A leucine on a loop of our target, the antitoxin PezA, lies where two helices of a 94-residue minibinder meet its surface. Every structure and binding outcome here is computed, and none has been checked by experiment.

Target sequence: MSTGANIKRLREQHGLTQEQLGKMVDVSRSTITQWERGWTTPRMGNVQLLAGALGVSTADIIADELPPSNAIKPTTAKPAYAPLLGRVHAGKAQEPDVLQSAVPVPYEIIKRHPQGYFLQVEGDCMDNVYPEGCYILIDPEQRPSNGSIAVVSIDGADYVMRRLYRGANTLILSPDSHNTEHVDMVFAATTEHTVEFHGTVVWFQASKEME

Starting binder: GKEEILAKIAYLRKEAKEYKEFAKEPDIDEDDREMAIQVAALQMALADEIEEQFKKNNGEVSLRSLMKSMKPIIKQARAKQEEYEKEIEEALNQ

Predicted complex (target, then binder):
Amino acid sequence: MSTGANIKRLREQHGLTQEQLGKMVDVSRSTITQWERGWTTPRMGNVQLLAGALGVSTADIIADELPPSNAIKPTTAKPAYAPLLGRVHAGKAQEPDVLQSAVPVPYEIIKRHPQGYFLQVEGDCMDNVYPEGCYILIDPEQRPSNGSIAVVSIDGADYVMRRLYRGANTLILSPDSHNTEHVDMVFAATTEHTVEFHGTVVWFQASKEME
Amino acid sequence: GKEEILAKIAYLRKEAKEYKEFAKEPDIDEDDREMAIQVAALQMALADEIEEQFKKNNGEVSLRSLMKSMKPIIKQARAKQEEYEKEIEEALNQ
Repeated sequence: MSTGANIKRLREQHGLTQEQLGKMVDVSRSTITQWERGWTTPRMGNVQLLAGALGVSTADIIADELPPSNAIKPTTAKPAYAPLLGRVHAGKAQEPDVLQSAVPVPYEIIKRHPQGYFLQVEGDCMDNVYPEGCYILIDPEQRPSNGSIAVVSIDGADYVMRRLYRGANTLILSPDSHNTEHVDMVFAATTEHTVEFHGTVVWFQASKEME
Repeated sequence: GKEEILAKIAYLRKEAKEYKEFAKEPDIDEDDREMAIQVAALQMALADEIEEQFKKNNGEVSLRSLMKSMKPIIKQARAKQEEYEKEIEEALNQ
């Protein structure tokens, strides 16, 4: 069964129109029609968004077989979006490249992080983890654990994103980058610096379809 | 620019209203309704804070200032969530 046939079957099982599915994955109704008819093929980024929107794995969209229709009763899909607040440029905030104020996100991700918001990444301080230009989802209510990417400010300065490592008497904020000019920040427990935690990076995704 | 900030406020409010309308549909799962209410409340609280900063700072709104305000924004969102839950309960009982 084609990818387009899988999309159509899953959309219809969720009671969605092509327009409704298009809104969920931020494409036009015409794009959904083209995919379903096999006139164009969704790229893997769109397959990921479709899988989230339709409550299945990406393999279920691109595979030749799906589970039997009587195995699990389908649920009605809904839009899943999180707001885009701006761009982060090496810890500095800037306006977004586009006027889009919300970004489609897999339903399961926003269900776990309903207070999440997106920033678009500028610069390379975390480029071992996510590429420049991607959208990162920040949960402002999730306190970071060791090895998590935390959003922090130091002494009221601009925000930075760093891996957090907390020991008994030490806090280490580390970049995760191929650029060796980025260095660790190390704070003793008795530090005079104020380190404020603003949330945890919990997800990232492409901002553009790959060519 | 000032026009781009006003457009962002309007867009967030439009998306919040669409989530509220989705939350009023009778045939959706309660988990889906809860998510939609939370997202609508957050987007409206963000729009309100962006608008407040726009007015206070002569049309200037920075991401740094918004992120500093995230704790009060989330508090406002929780209050709006309670308000929306009542509104939606009333709509579902008609």

That leucine is target Leu85. At the start, binder helix 1 runs past target Tyr81, Leu84 and Ser101, helix 2 reaches Tyr107, Pro114 and Gln115, and helix 3 covers Tyr117, Leu119 and Pro140. Each candidate is built from, and compared with, the best design so far, called the baseline.

The first candidate carries Y11W, and its predicted affinity is up. On binder helix 1, Tyr11 rests against target Ser101 and Ala102, whereas Trp11 rests against Tyr81 and Ala102. The broader indole ring probably helps by reaching an aromatic partner. Trp11 joins the baseline.

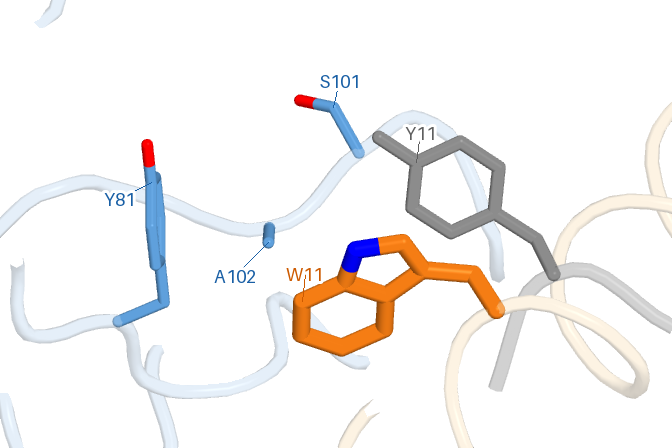
Y11W beside target Tyr81, Ser101 and Ala102, with the old side chain gray, the new one orange and target residues blue. Each close-up shows one of several predicted models, with close polar atoms joined by dashes; the description keeps to bonds found in a majority of the models.

Predicted affinity following L66G turns out far lower. Leu66, on binder helix 3, only grazes target Leu85 and Leu99, yet the variant cannot be placed reliably on the target. Glycine removes a hydrophobic side chain and tends to loosen helices, so the cost may lie in the binder's own structure. Leu66 stays.

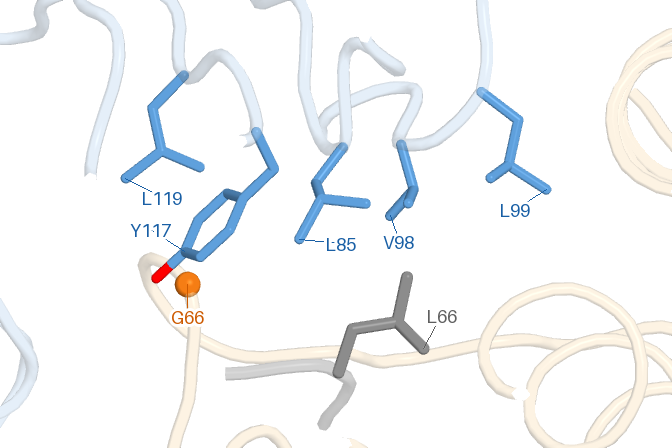
L66G laid onto the earlier pose, near target Leu85, Leu99, Tyr117 and Leu119.

Introduced together, W11F+E49Q+M67E are predicted to impair binding severely. In the baseline, Trp11 meets target Tyr81 and Ala102, Glu49 on helix 2 has no lasting partner, and Met67 on helix 3 lies against target Tyr117, Leu119 and Tyr159. Burying a carboxylate in that last patch could be costly, but no dependable pose emerges and the effects cannot be separated. None is kept.

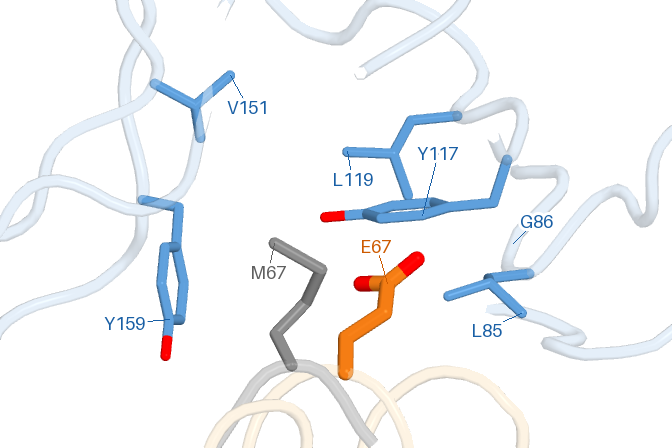
M67E overlaid on the earlier pose, among target Tyr117, Leu119, Val151 and Tyr159.

After E4D, the binder is expected to hold the target about as tightly as the baseline does. Glu4 on helix 1 brushes target Leu99, and the shorter aspartate finds no regular partner. Elsewhere, binder Asp32 gains packing against target Tyr107, while binder Leu46 leaves target Leu85. The touch at position 4 seems to matter little, and the baseline stands.

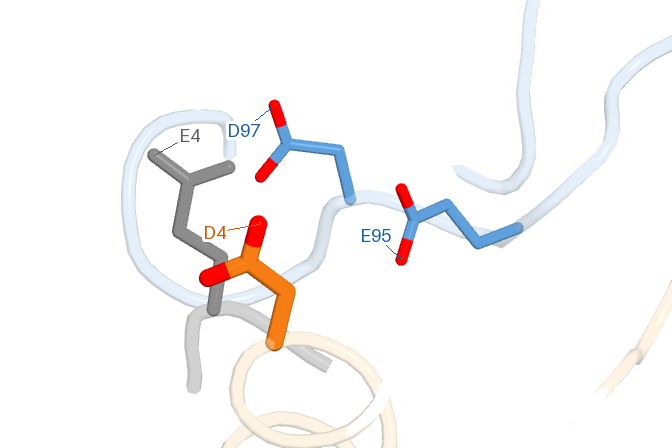
E4D with target Glu95 and Asp97.

With V39Y, modelled binding moves downward. Val39 on binder helix 2 sits against target Pro114, a compact pairing of nonpolar side chains. The variant has no trustworthy placement, plausibly because a phenol ring needs more room than this spot offers. Val39 is retained.

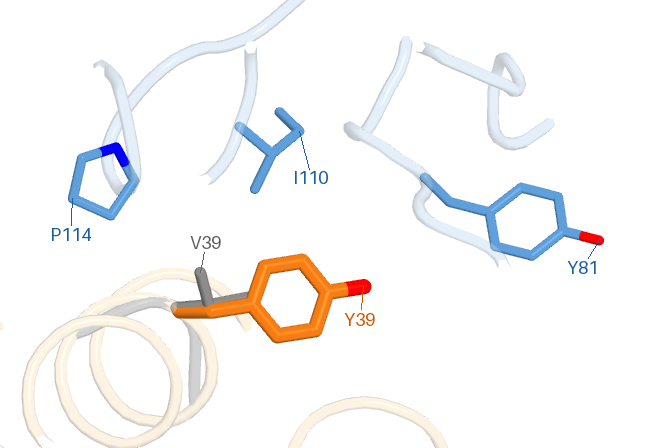
V39Y superimposed on the earlier pose, beside target Tyr81, Ile110 and Pro114.

For E4K+L42F+I74L, the affinity prediction is sharply up. Binder Lys4 skims target Asp97, Val98 and Leu99, putting a positive charge near an acidic residue where glutamate put a negative one. Phe42 on helix 2 keeps the leucine's contact with target Gln115, and Leu74 on helix 3 keeps the isoleucine's contacts with target Gln115, Pro140 and Glu141. Binder Trp11 also picks up target Ser101, and binder Val61 meets target Pro96.

Better charge matching and a closer fit around Gln115 are both plausible, but the partners change too little to explain so large a gain, and no single substitution can take the credit. All three enter the baseline.

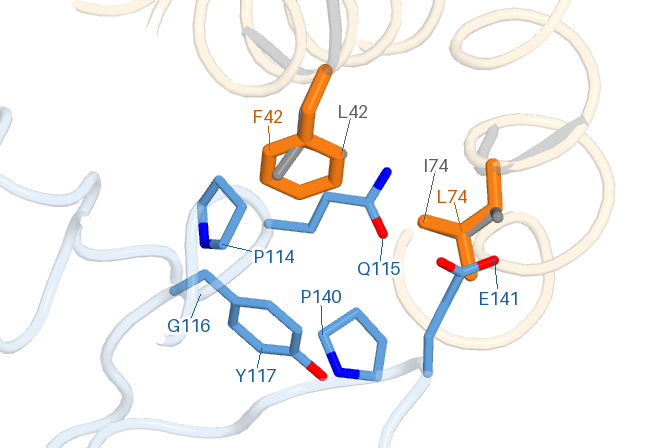
I74L and L42F near target Gln115, Pro140 and Glu141, with the old binder laid onto the new pose.

Computed affinity following I88V is essentially unchanged. Position 88 lies toward the far end of binder helix 3, where neither side chain steadily engages the target, so trimming a carbon presumably leaves the interface alone. The baseline keeps Ile88.

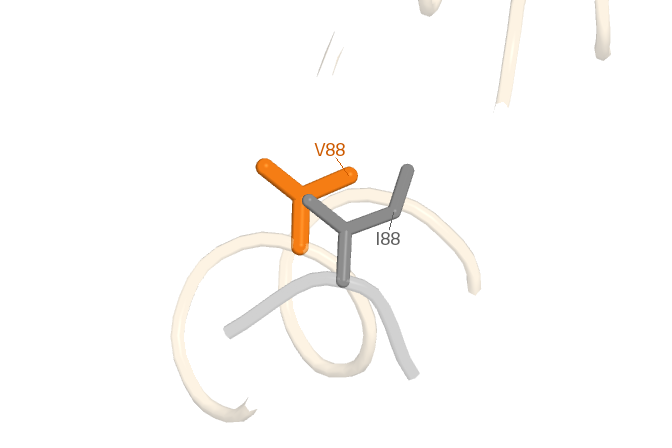
I88V, with no target residue close enough to be drawn.

In this binder, V61M+M70W+L74W greatly weakens predicted binding. Loop residue Val61 normally touches target Pro96, while on helix 3 Met70 meets target Tyr117 and Pro140, and Leu74 meets target Gln115, Pro140 and Glu141. No convincing complex forms afterward. Two tryptophans a turn apart may overcrowd the surface around Pro140, though Met61 could contribute too. The set is dropped.

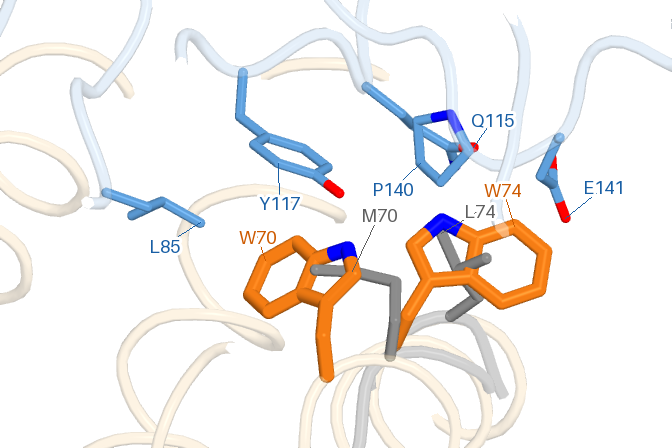
L74W and M70W laid onto the earlier pose, near target Gln115, Tyr117, Pro140 and Glu141.

After K8Y+V61R+L63M, the modelled hold is far looser than the baseline's. Binder Lys8 on helix 1 normally donates a hydrogen bond to the backbone of target Leu84, Val61 leans on target Pro96, and Leu63 on helix 3 nestles among target Leu85, Gly86, Ala93 and Leu119. The candidate removes that amine, adds charge at a nonpolar contact and unbranches the leucine. With its pose uncertain, any of these could be responsible, and none carries forward.

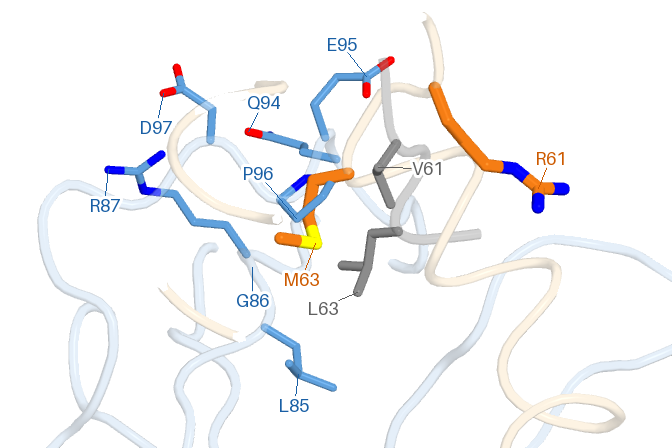
L63M and V61R overlaid on the earlier pose, beside target Leu85, Gly86, Arg87 and Pro96.

Relative to the baseline, predicted binding moves downward with D27V+R64K+M70Y. Valine at binder loop position 27 forfeits the salt bridge to target Arg43. On helix 3, Lys64 preserves the bridge to target Asp158 and adds a hydrogen bond to the Gly156 backbone, while Tyr70 keeps target Tyr117 and Pro140 and reaches His198. Binder Met67 also gains His198, and binder Lys68 trades its backbone hydrogen bond to target Tyr159 for packing. The lost polar interactions may outweigh these additions, although no substitution is isolated. The baseline stays as it is.

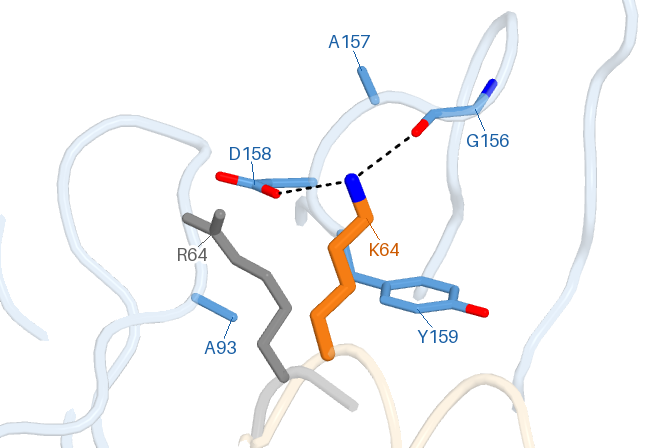
R64K with target Gly156, Asp158 and Tyr159.

For K68Q, the affinity prediction reads roughly flat. This helix 3 position hydrogen-bonds to target Tyr159 through its backbone both before and after, which probably explains why swapping one long polar side chain for another matters little. Lys68 remains.

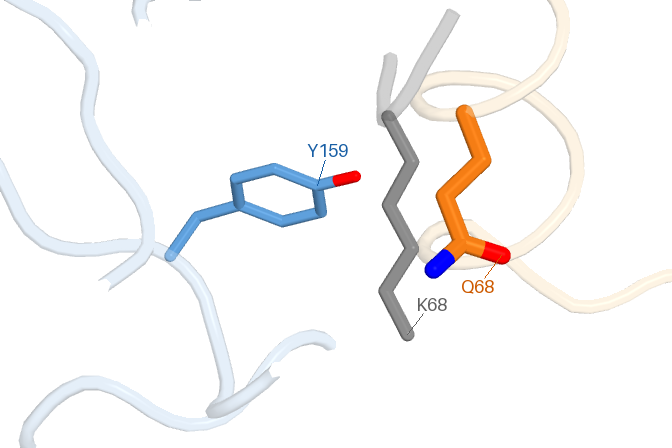
K68Q beside target Tyr159.

Predicted affinity following V39L comes out far lower. Binder Val39 contacts target Pro114, and with leucine no reliable pose is found. Leucine is hydrophobic too, but it is longer and branches farther from the backbone. Taken with the tyrosine result, this suggests a space suited to valine's shape. Size alone is not the explanation, since leucine is much the smaller enlargement. Valine stays.

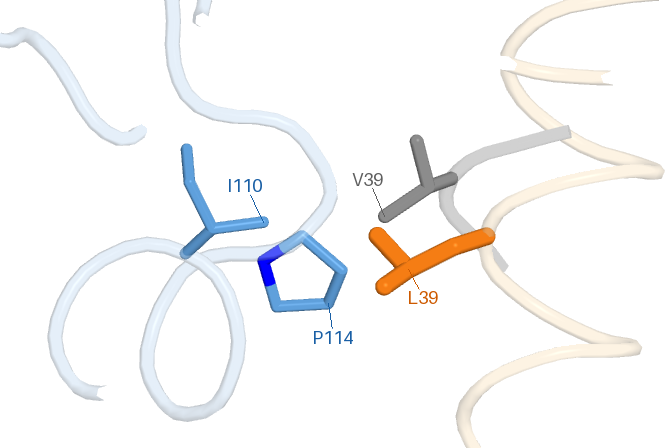
V39L superimposed on the earlier pose, next to target Ile110 and Pro114.

When introduced together, K8L+M35Y+V39M badly impair modelled binding. Leu8 cannot make the lysine's hydrogen bond to target Leu84. On binder helix 2, a rigid ring replaces the flexible Met35 that fits among target Tyr107, Ile110 and Lys111, and position 39 again grows beside target Pro114. The binder finds no settled placement, which fits the earlier results at 39 without proving that position responsible. All three are discarded.

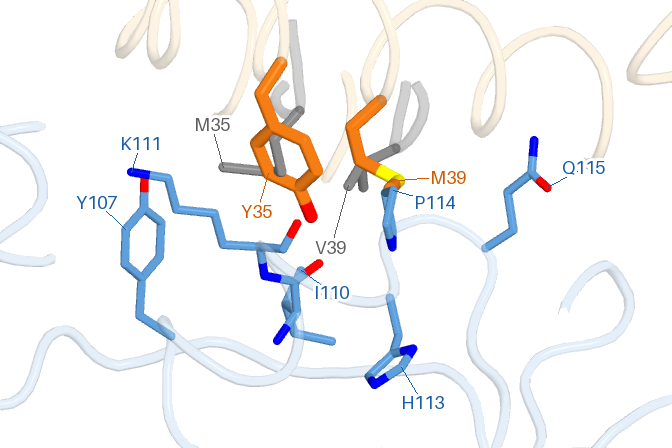
M35Y and V39M laid onto the earlier pose, near target Tyr107, Ile110, Lys111 and Pro114.

After W11F alone, the binder is predicted to hold on much more loosely. Phe11 retains target Tyr81, Ser101 and Ala102 but loses Pro83, which Trp11 reaches in this baseline. The pose shifts: binder Met35, Val61 and Leu63 let go of target Ile110, Pro96 and Leu85, respectively, while binder Lys8, Met67 and Met70 gain target Ser101, Gly86 and Leu85. Tryptophan has now outdone both tyrosine and phenylalanine, suggesting that its double ring helps seat the whole binder. Trp11 is kept.

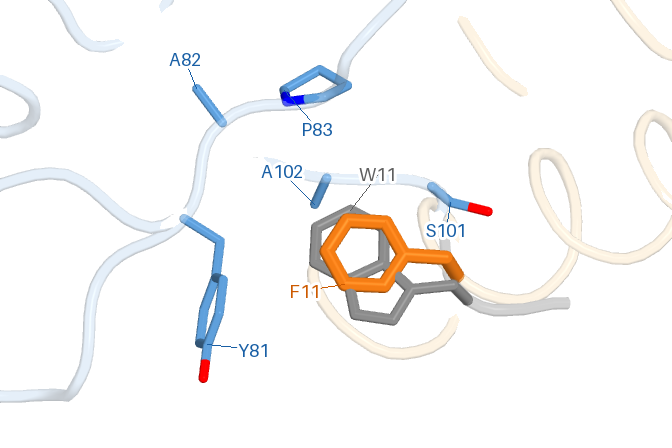
W11F among target Tyr81, Pro83, Ser101 and Ala102.

With I28Q+D32E+L63Y, computed binding moves steeply downward. Binder loop position 28 loses only a glancing touch on target Thr40, and Glu32 on helix 2 preserves the aspartate's hydrogen bond to target Tyr107 and salt bridge with Lys111. Tyr63, however, gives up target Leu85, Ala93 and Leu119, lying on Gly86 and Pro96. The binder shifts, gaining some helix 3 contacts but losing others, including the Lys68 hydrogen bond to target Tyr159. A ring too bulky for the leucine's niche is the likeliest cause, though it is not tested alone. The candidate is set aside.

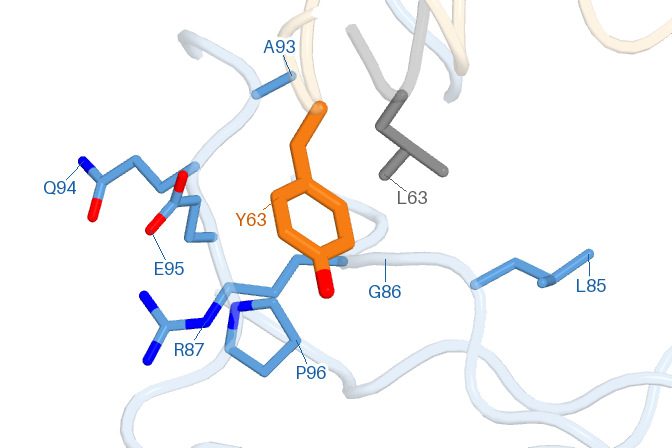
L63Y with target Leu85, Gly86, Ala93 and Pro96.

The best design overall carries E4K+Y11W+L42F+I74L. It is predicted to bind far better than the start, and its interface is modelled with confidence.

Final binder: GKEKILAKIAWLRKEAKEYKEFAKEPDIDEDDREMAIQVAAFQMALADEIEEQFKKNNGEVSLRSLMKSMKPILKQARAKQEEYEKEIEEALNQ

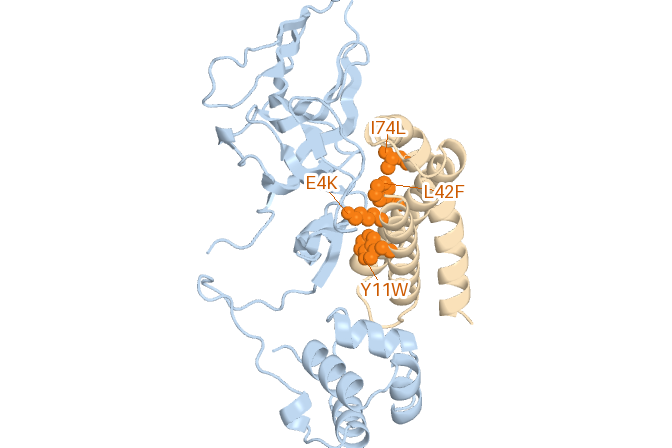
The whole final complex, with the target pale blue, the binder pale orange and the side chains changed from the start as orange spheres.

Against this target, the predictions favor tryptophan at binder position 11, spanning target Tyr81, Pro83 and Ala102, a compact valine at 39 against target Pro114, and leucine at 66 beside target Leu85. Evidence from combined substitutions also supports binder Leu63 and Met67 over target Leu119, Met70 and Leu74 around target Pro140, Phe42 on target Gln115, and Lys4 near target Asp97.

Around this largely nonpolar core, the favored design keeps a hydrogen bond from binder Lys8 to the target Leu84 backbone. It pairs binder acids at 15, 18, 27 and 32 with target Arg37, Arg43 and Lys111, and binder arginines at 64 and 78 with target Asp158 and Glu141. Mild changes at binder positions 4, 68 and 88 appear tolerated. The predictions argue against a smaller ring at 11, longer side chains at 39 and glycine at 66, and, less certainly, against charge at 67, bulky aromatics at 63, 70 or 74, and loss of the acid at 27.